# Reworking a minibinder against a DUF4198 domain-containing protein

The target is a DUF4198 domain-containing protein from Prosthecobacter.

Target sequence: MSAPVQLYPHKSGDLWAGLSSVAIRVDGVPLDLTGAVVQMQFKRFPTDAVAALPLTSAGETPGILIAEDATEGTFSVTPRVVGLLPGRYFWDIQVTREGQPVTYAAGTWQITLDVTK

Starting binder: DLDASLNLVLEEVRAEPDPDTGLYTLTAFYYQRDDDDDDDAPRRRIEVEFTTPMSADQIAQFLAAQ

Folding the sequences together gives this model.
Amino acid sequence: MSAPVQLYPHKSGDLWAGLSSVAIRVDGVPLDLTGAVVQMQFKRFPTDAVAALPLTSAGETPGILIAEDATEGTFSVTPRVVGLLPGRYFWDIQVTREGQPVTYAAGTWQITLDVTK
Amino acid sequence: DLDASLNLVLEEVRAEPDPDTGLYTLTAFYYQRDDDDDDDAPRRRIEVEFTTPMSADQIAQFLAAQ
């Protein structure tokens, strides 16, 4: 029985190192990210309209950086201080290519209370 | 079920901390339904590998919990 995909727990208010590499393969072939927009959203409840932490490769200061060779199917999430309230969050990764959004991963993230700080 | 609502079926998760490199690798395997209206099309297998730095203490804590 497979466990859910859980990112390593993070202490609220601490610097999060981000994700130094996220690589997506489909049937063994790297997903071509040329011209794509990659979004990763964290929500307290999956049905929330507004993400508690939205990440995107679009915009002037993107939180997601697609690799220089976009054909490698790889991107990174930049480091940031994450001050989300403690609790379990749900996330997914959506890649939009030519206006067609597809979700490639989903899971959870536990945010813990910073008791000693 | 978030995976079912997003047309993903989780098959396997692997977690591989490496204290020599200070990296933690989490690999998720899913099946994804092909959305082109052809029911005969095979379901695609998706692999997503997440890599993040972890401190030596975090890696040791993870390994102790195995």
């Amino acid at each position: 029985m497979s466990a859910p995909v859980q990112l390593y727990p993070h202490k609220s208010g601490d610097l999060w190192a981000g994700l130094s590499s996220v690589a997506i393969r489909v049937d063994g072939v790297p997903l071509d990210l040329t011209g794509a927009v990659v979004q990763m959203q964290f929500k307290r409840f999956p049905t929330d309209a507004v993400a508690a932490l939205p990440l995107t490769s679009a915009g002037e200061t993107p939180g997601i950086l697609i690799a220089e060779d976009a054909t490698e199917g790889t991107f990174s999430v930049t480091p940031r201080v994450v001050g989300l309230l403690p609790g379990r969050y749900f996330w997914d990764i959506q890649v939009t290519r030519e206006g067609q959004p597809v979700t490639y991963a989903a899971g959870t993230w536990q945010i813990t209370l910073d008791v000693t700080k | 079920d978030l995976d079912a609502s997003l047309n993903l079926v989780l098959e396997e998760v692997r977690a591989e901390p490496d204290p020599d490199t200070g990296l933690y690798t989490l690999t998720a395997f899913y099946y994804q339904r092909d959305d082109d209206d052809d029911d005969d099309a095979p379901r695609r297998r998706i692999e997503v590998e997440f890599t993040t730095p972890m401190s030596a203490d975090q890696i040791a804590q993870f390994l102790a919990a195995q």

No binding has been measured here: the structures and the effects of every change are computed.

## Leu26Phe/Phe50Tyr

Changing Leu26 to Phe and Phe50 to Tyr is predicted to destabilize the complex, so the starting design remains the baseline. Leu26, on the binder's second strand, packs on the target's Val5 and Leu7; Phe26 keeps only Val5. Phe50, on the third strand, covers the target's Leu7, Val22, Trp91 and Ile93, while Tyr50 keeps just Val22 and Trp91. Tyrosine's polar hydroxyl may suit this nonpolar patch poorly, but the pair cannot be split into separate effects.

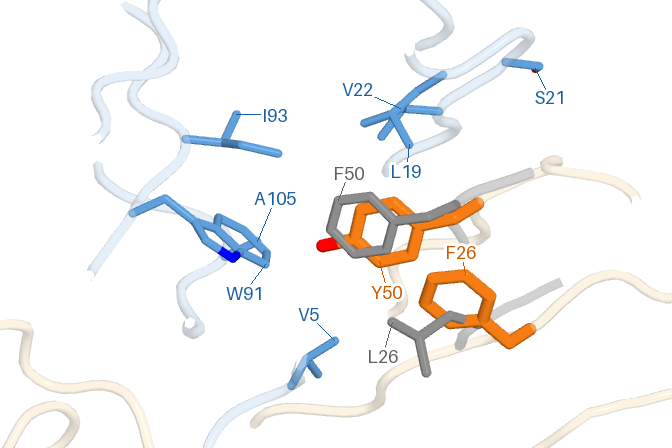
Leu26Phe/Phe50Tyr near the target's Val5, Val22 and Trp91, with old side chains gray, new ones orange and target residues blue. Only one of the repeated predictions is pictured each time, with dashes for its possible hydrogen bonds; the description keeps to bonds found in a majority of the models.

## Phe50Met/Thr51Ile

Phe50Met with Thr51Ile is computed to be favorable, and both changes enter the baseline. Met50 holds on to the target's Val22 and Trp91 but gives up Leu7 and Ile93, so its contacts alone don't explain the gain. Ile51, next along strand 3, keeps the backbone hydrogen bonds with the target's Ser20 and Ser21 and adds packing on Ser21. The extra nonpolar surface of isoleucine may help, though the two changes are only seen together.

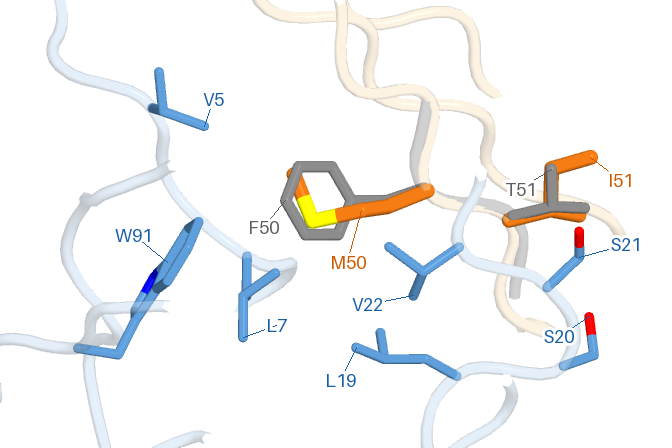
Phe50Met/Thr51Ile beside the target's Ser20, Ser21, Val22 and Trp91.

## Leu26Phe

Leu26Phe, now on its own, is predicted to bind much more weakly than the baseline and is dropped. Leu26 rests on the target's Val5 and Leu7. With phenylalanine there, the model gives no interface reliable enough to read contacts from. The larger aromatic ring may simply be hard to fit in the space leucine fills.

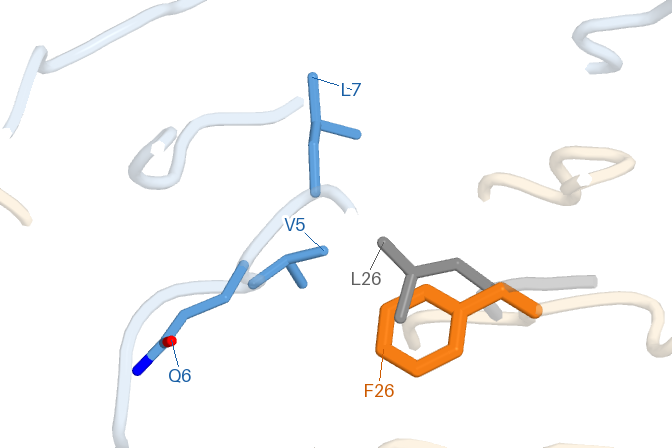
Leu26Phe near the target's Val5, Gln6 and Leu7.

## Leu26Lys

Leu26Lys is computed to be unfavorable, and the baseline keeps its leucine. The lysine side chain hydrogen-bonds to the backbone of the target's Gln6, but the packing on Val5 and Leu7 is gone. Further off, the binder's Tyr24 loses its packing on the target's Tyr8, and Thr52 loses its side-chain hydrogen bond to the backbone of Gly18; Gln61 gains a hydrogen bond to Tyr8. A charged side chain is probably a poor match for the nonpolar surface that Leu26 covers.

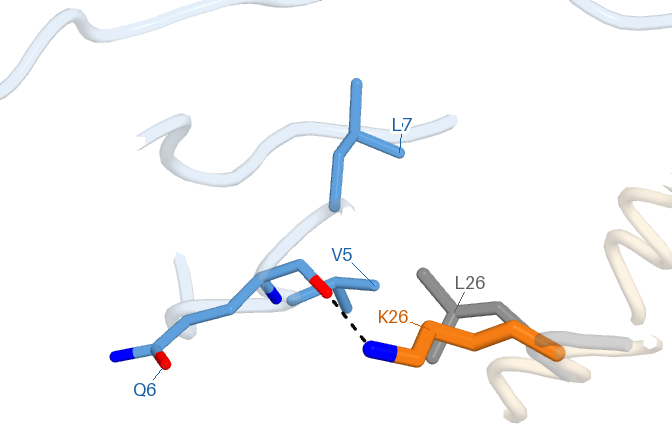
Leu26Lys near the target's Val5, Gln6 and Leu7.

## Leu2Glu/Glu49Ala/Gln61Glu

The combination of Leu2Glu, Glu49Ala and Gln61Glu is predicted to destabilize the complex strongly, and none of it is kept. Little changes at the three sites themselves. Residue 2, on the first helix, has no lasting target contact before or after. Ala49, on strand 3, preserves the backbone pairing with the target's Ala23. Gln61, on the second helix, has only a marginal contact with the target's Tyr8, which Glu61 lacks. Elsewhere, the binder's Val13 and Leu26 come away from Val5, and Tyr24 from Tyr8. The contacts don't show which change sets this off.

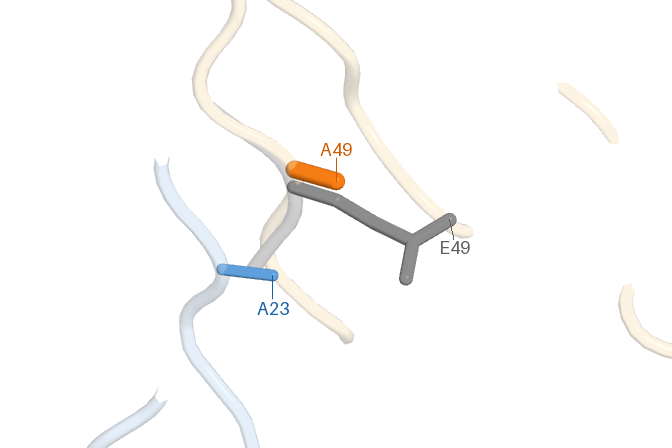
Glu49Ala beside the target's Ala23.

## Arg44Tyr/Glu47Gln/Ile51Leu

Arg44Tyr, Glu47Gln and Ile51Leu together are predicted to bind far more weakly, leaving the baseline as it was. All three lie on strand 3. In the baseline, Arg44 packs on the target's Val26, Glu47 pairs with Arg25 through the backbone and packs on it, and Ile51 pairs with Ser20 and Ser21. The variant yields no dependable interface to compare. Glu47Gln does remove a negative charge beside Arg25, which may contribute, but the round cannot assign blame.

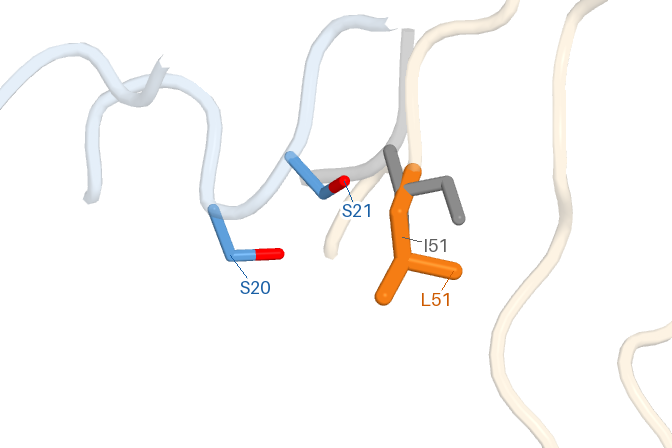
Ile51Leu beside the target's Ser20 and Ser21.

## Glu47Tyr/Thr52Gly

Glu47Tyr with Thr52Gly is computed to be strongly unfavorable, and the baseline stands. The binder settles in a different pose, so contacts cannot be matched one for one. Tyr47 packs on the target's Ala23 and Arg25 and hydrogen-bonds to Arg25. Thr52 had packed on Leu19 and used its side chain to hydrogen-bond to the backbone of Gly18; Gly52 instead makes a hydrogen bond to Asp27 through its own backbone. Glycine has no side chain to replace what threonine offered, a plausible part of the loss.

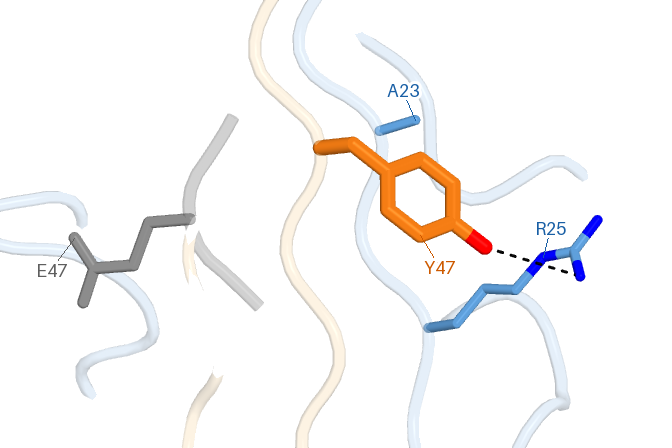
Glu47Tyr near the target's Ala23 and Arg25, with the old binder laid onto the new pose.

## Arg44Tyr

Taken alone, Arg44Tyr is predicted to destabilize the complex strongly, and Arg44 stays in the baseline. This residue begins the run of strand 3 that lies along the target, packing on Val26. With tyrosine the modelled interface is again too uncertain to interpret, so the contacts give no reason. The result does show that this change is enough by itself to cause a large predicted loss.

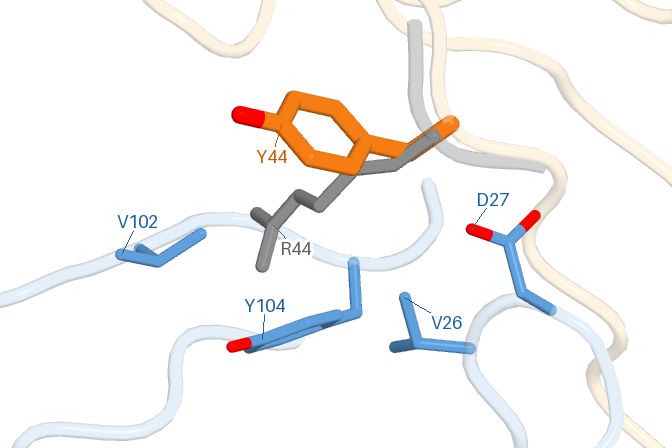
Arg44Tyr near the target's Val26, Asp27, Val102 and Tyr104.

## Ile46Trp/Glu47Tyr

Ile46Trp plus Glu47Tyr is predicted to bind much more weakly, and the baseline is unchanged. Ile46 packs on the target's Tyr104, while its neighbor Glu47 pairs with Arg25. No trustworthy arrangement emerges for the variant. Tryptophan is far larger than isoleucine and may not fit against Tyr104, but tyrosine at 47 could matter as much.

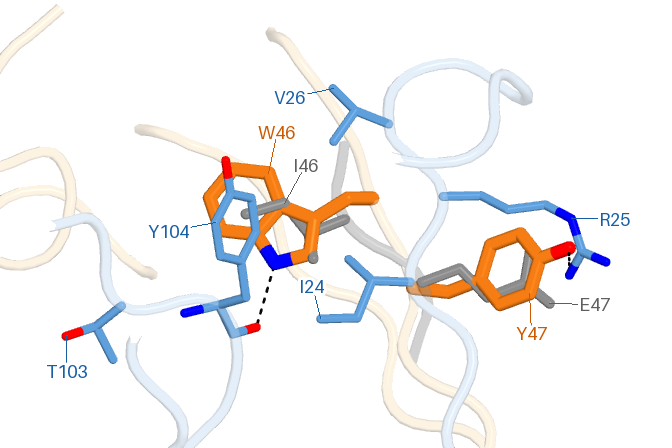
Ile46Trp/Glu47Tyr near the target's Ile24, Arg25, Val26, Thr103 and Tyr104.

## Tyr30Ile/Val48Ala/Met50Phe

Tyr30Ile, Val48Ala and Met50Phe are together computed to be strongly unfavorable, and all three are left out. On strand 2, Tyr30 packs on the target's Val5 and Ala105 and its side chain hydrogen-bonds to the backbone of Ala106; Ile30 retains only Ala105. On strand 3, Val48 loses its packing on Ile24 and is left with marginal contacts, and Phe50 trades Trp91 for Leu19. New salt bridges from the binder's Glu47 and Glu49 to Arg25 don't make up for this. A likely factor is the lost hydrogen bond, which isoleucine's side chain cannot make.

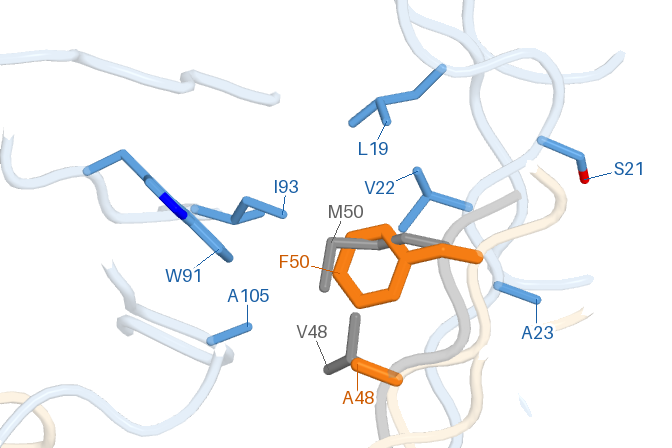
Val48Ala/Met50Phe near the target's Leu19, Val22, Trp91 and Ala105.

## Asp57Asn

Asp57Asn is predicted to destabilize the complex strongly, and the baseline keeps aspartate. The residue sits on helix 2 with no lasting contact to the target, and the variant gives no interface worth reading in detail. The change swaps a negative charge for a neutral side chain of similar size, but the contacts don't say why that should cost so much.

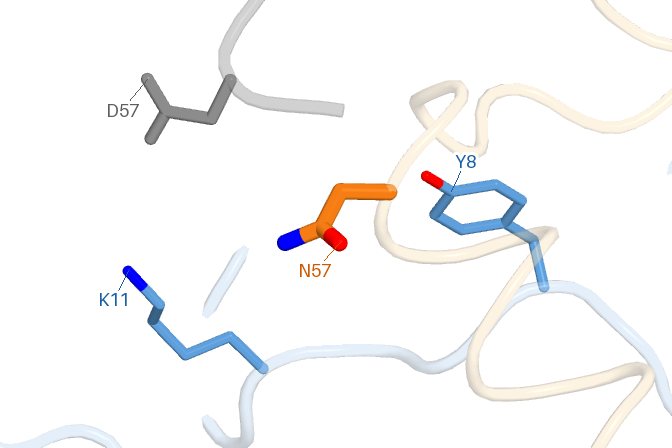
Asp57Asn near the target's Tyr8 and Lys11, with the variant laid onto the earlier design's pose.

## Tyr24Asn/Arg44Lys/Pro53Met

Tyr24Asn, Arg44Lys and Pro53Met as a set are predicted to bind more weakly than the baseline, which is retained. Tyr24, on strand 2, packs on the target's Tyr8; Asn24 has no steady contact. Lys44 still packs on Val26, and Met53, at the end of strand 3, has only a faint hold on Ala17, where proline packs well. Two salt bridges appear, from the binder's Glu47 to Arg25 and Asp57 to Lys11, without rescuing the design. Losing an aromatic side chain against Tyr8 may be part of the cost.

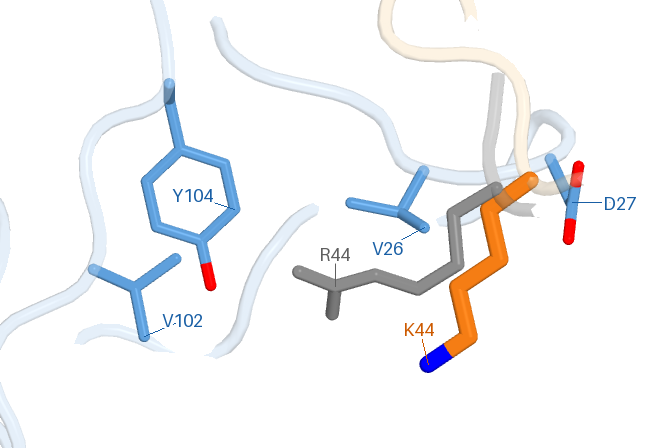
Arg44Lys near the target's Val26, Asp27, Val102 and Tyr104.

## Leu2Met/Leu26Asn/Met50Ile

The trio Leu2Met, Leu26Asn and Met50Ile is computed to be unfavorable, so the baseline carries on without it. Met2, like Leu2, makes no steady contact. Asn26 keeps Val5 and gains a side-chain hydrogen bond to the backbone of Gln6, but loses Leu7. Ile50 actually touches more of the target, adding Leu7 and Leu19 to Val22 and Trp91. The binder's Leu10 and Ala28, however, both lose Val5. Polar asparagine on a nonpolar patch may be a weak point, though the round doesn't isolate it.

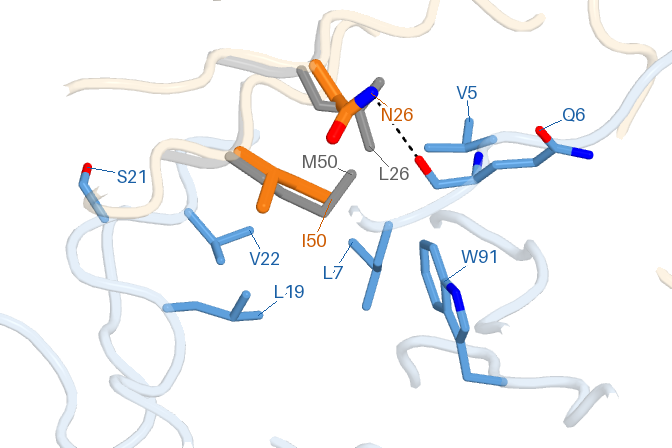
Leu26Asn/Met50Ile near the target's Val5, Gln6, Leu7, Val22 and Trp91.

## Gln61Glu

By itself, Gln61Glu is predicted to stabilize the complex, and it joins the baseline. Gln61 only grazes the target's Tyr8, whereas Glu61 forms a salt bridge with Lys11, a pairing of opposite charges that plausibly accounts for the gain. The binder's Tyr24 and Met50 also pick up packing on Leu7. The same change appeared earlier in a strongly unfavorable trio, so the trouble there probably came from its companions or from the combination.

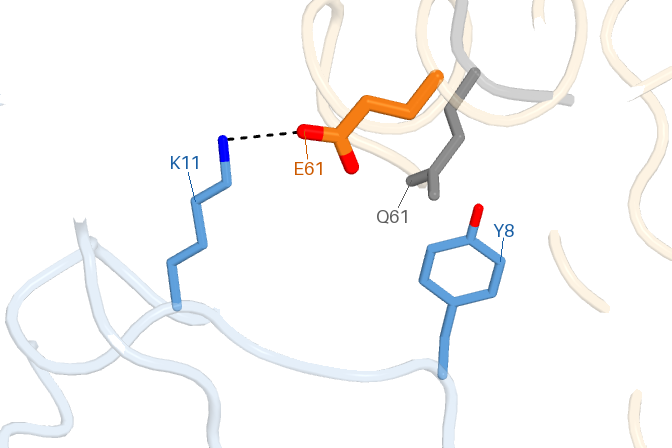
Gln61Glu near the target's Tyr8 and Lys11.

## Arg44His/Ile46Val/Thr52Gln

Arg44His, Ile46Val and Thr52Gln, all on strand 3, are together predicted to bind more tightly, and all three enter the baseline. His44 keeps Val26 and adds packing and a hydrogen bond to the target's Asp27. Val46 maintains the contact with Tyr104. Gln52 moves its side-chain hydrogen bond from the backbone of Gly18 to that of Tyr8, and packs on Tyr8 as well as Leu19. The salt bridge from Glu61 to Lys11 disappears. Glutamine's longer polar side chain may help it reach Tyr8, but credit belongs to the set.

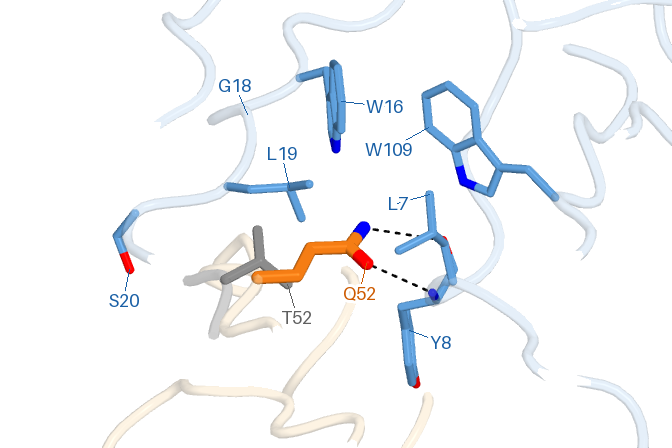
Thr52Gln near the target's Leu7, Tyr8, Gly18 and Leu19.

## Val48Ile/Met50Leu

Val48Ile with Met50Leu is computed to be neutral, and the baseline is kept. Ile48 retains the target's Ile24 and Ala105 and adds Val22. Leu50 holds Val22 but lets go of Leu7 and Trp91. The gain at one position may offset the loss at the other.

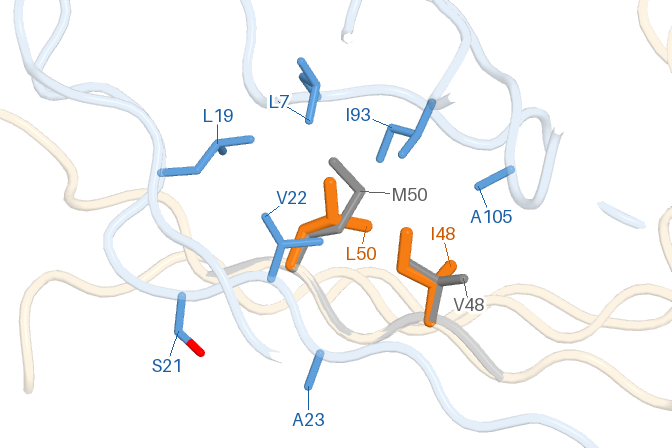
Val48Ile/Met50Leu near the target's Leu7, Val22, Ile93 and Ala105.

## The final design

The best design is the baseline reached with Arg44His/Ile46Val/Thr52Gln. It also carries Phe50Met, Thr51Ile and Gln61Glu, and is predicted to bind far more tightly than the starting binder.

Final binder: DLDASLNLVLEEVRAEPDPDTGLYTLTAFYYQRDDDDDDDAPRHRVEVEMIQPMSADQIAEFLAAQ

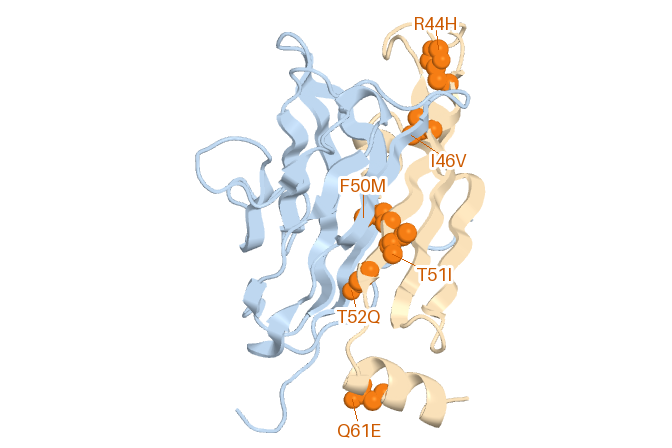
The whole final complex, with the target pale blue, the binder pale orange and the side chains that differ from the start as orange spheres.

## What this target wants from a binder

The predictions favor a binder whose third strand pairs with the target's edge through the backbone, from Ser20 and Ser21 to Asp27, with side chains chosen to suit each neighbor. At 44, histidine can engage Asp27, while tyrosine alone is strongly unfavorable. Position 46 suits a modest aliphatic residue against Tyr104. Glu47 is best left beside Arg25, since glutamine and tyrosine appear only in failing combinations. Valine or isoleucine seems to serve at 48, and a flexible, nonpolar methionine at 50. Isoleucine at 51 and glutamine at 52 come from favorable combinations, so their individual shares remain open.

On strand 2, leucine at 26 is the clearest requirement: it covers Val5 and Leu7, and phenylalanine and lysine each fail there alone. Tyr24 and Tyr30 look worth keeping, for packing on Tyr8 and for the hydrogen bond to Ala106, though both were changed only in company. On helix 2, Asp57 should stay, for reasons the contacts don't reveal. Glutamate at 61 is favorable alone, near Lys11, even though the final model no longer shows that salt bridge.

What to avoid is charge on the Val5 and Leu7 patch, oversized aromatic residues along strand 3, and judging a change by its number of contacts alone.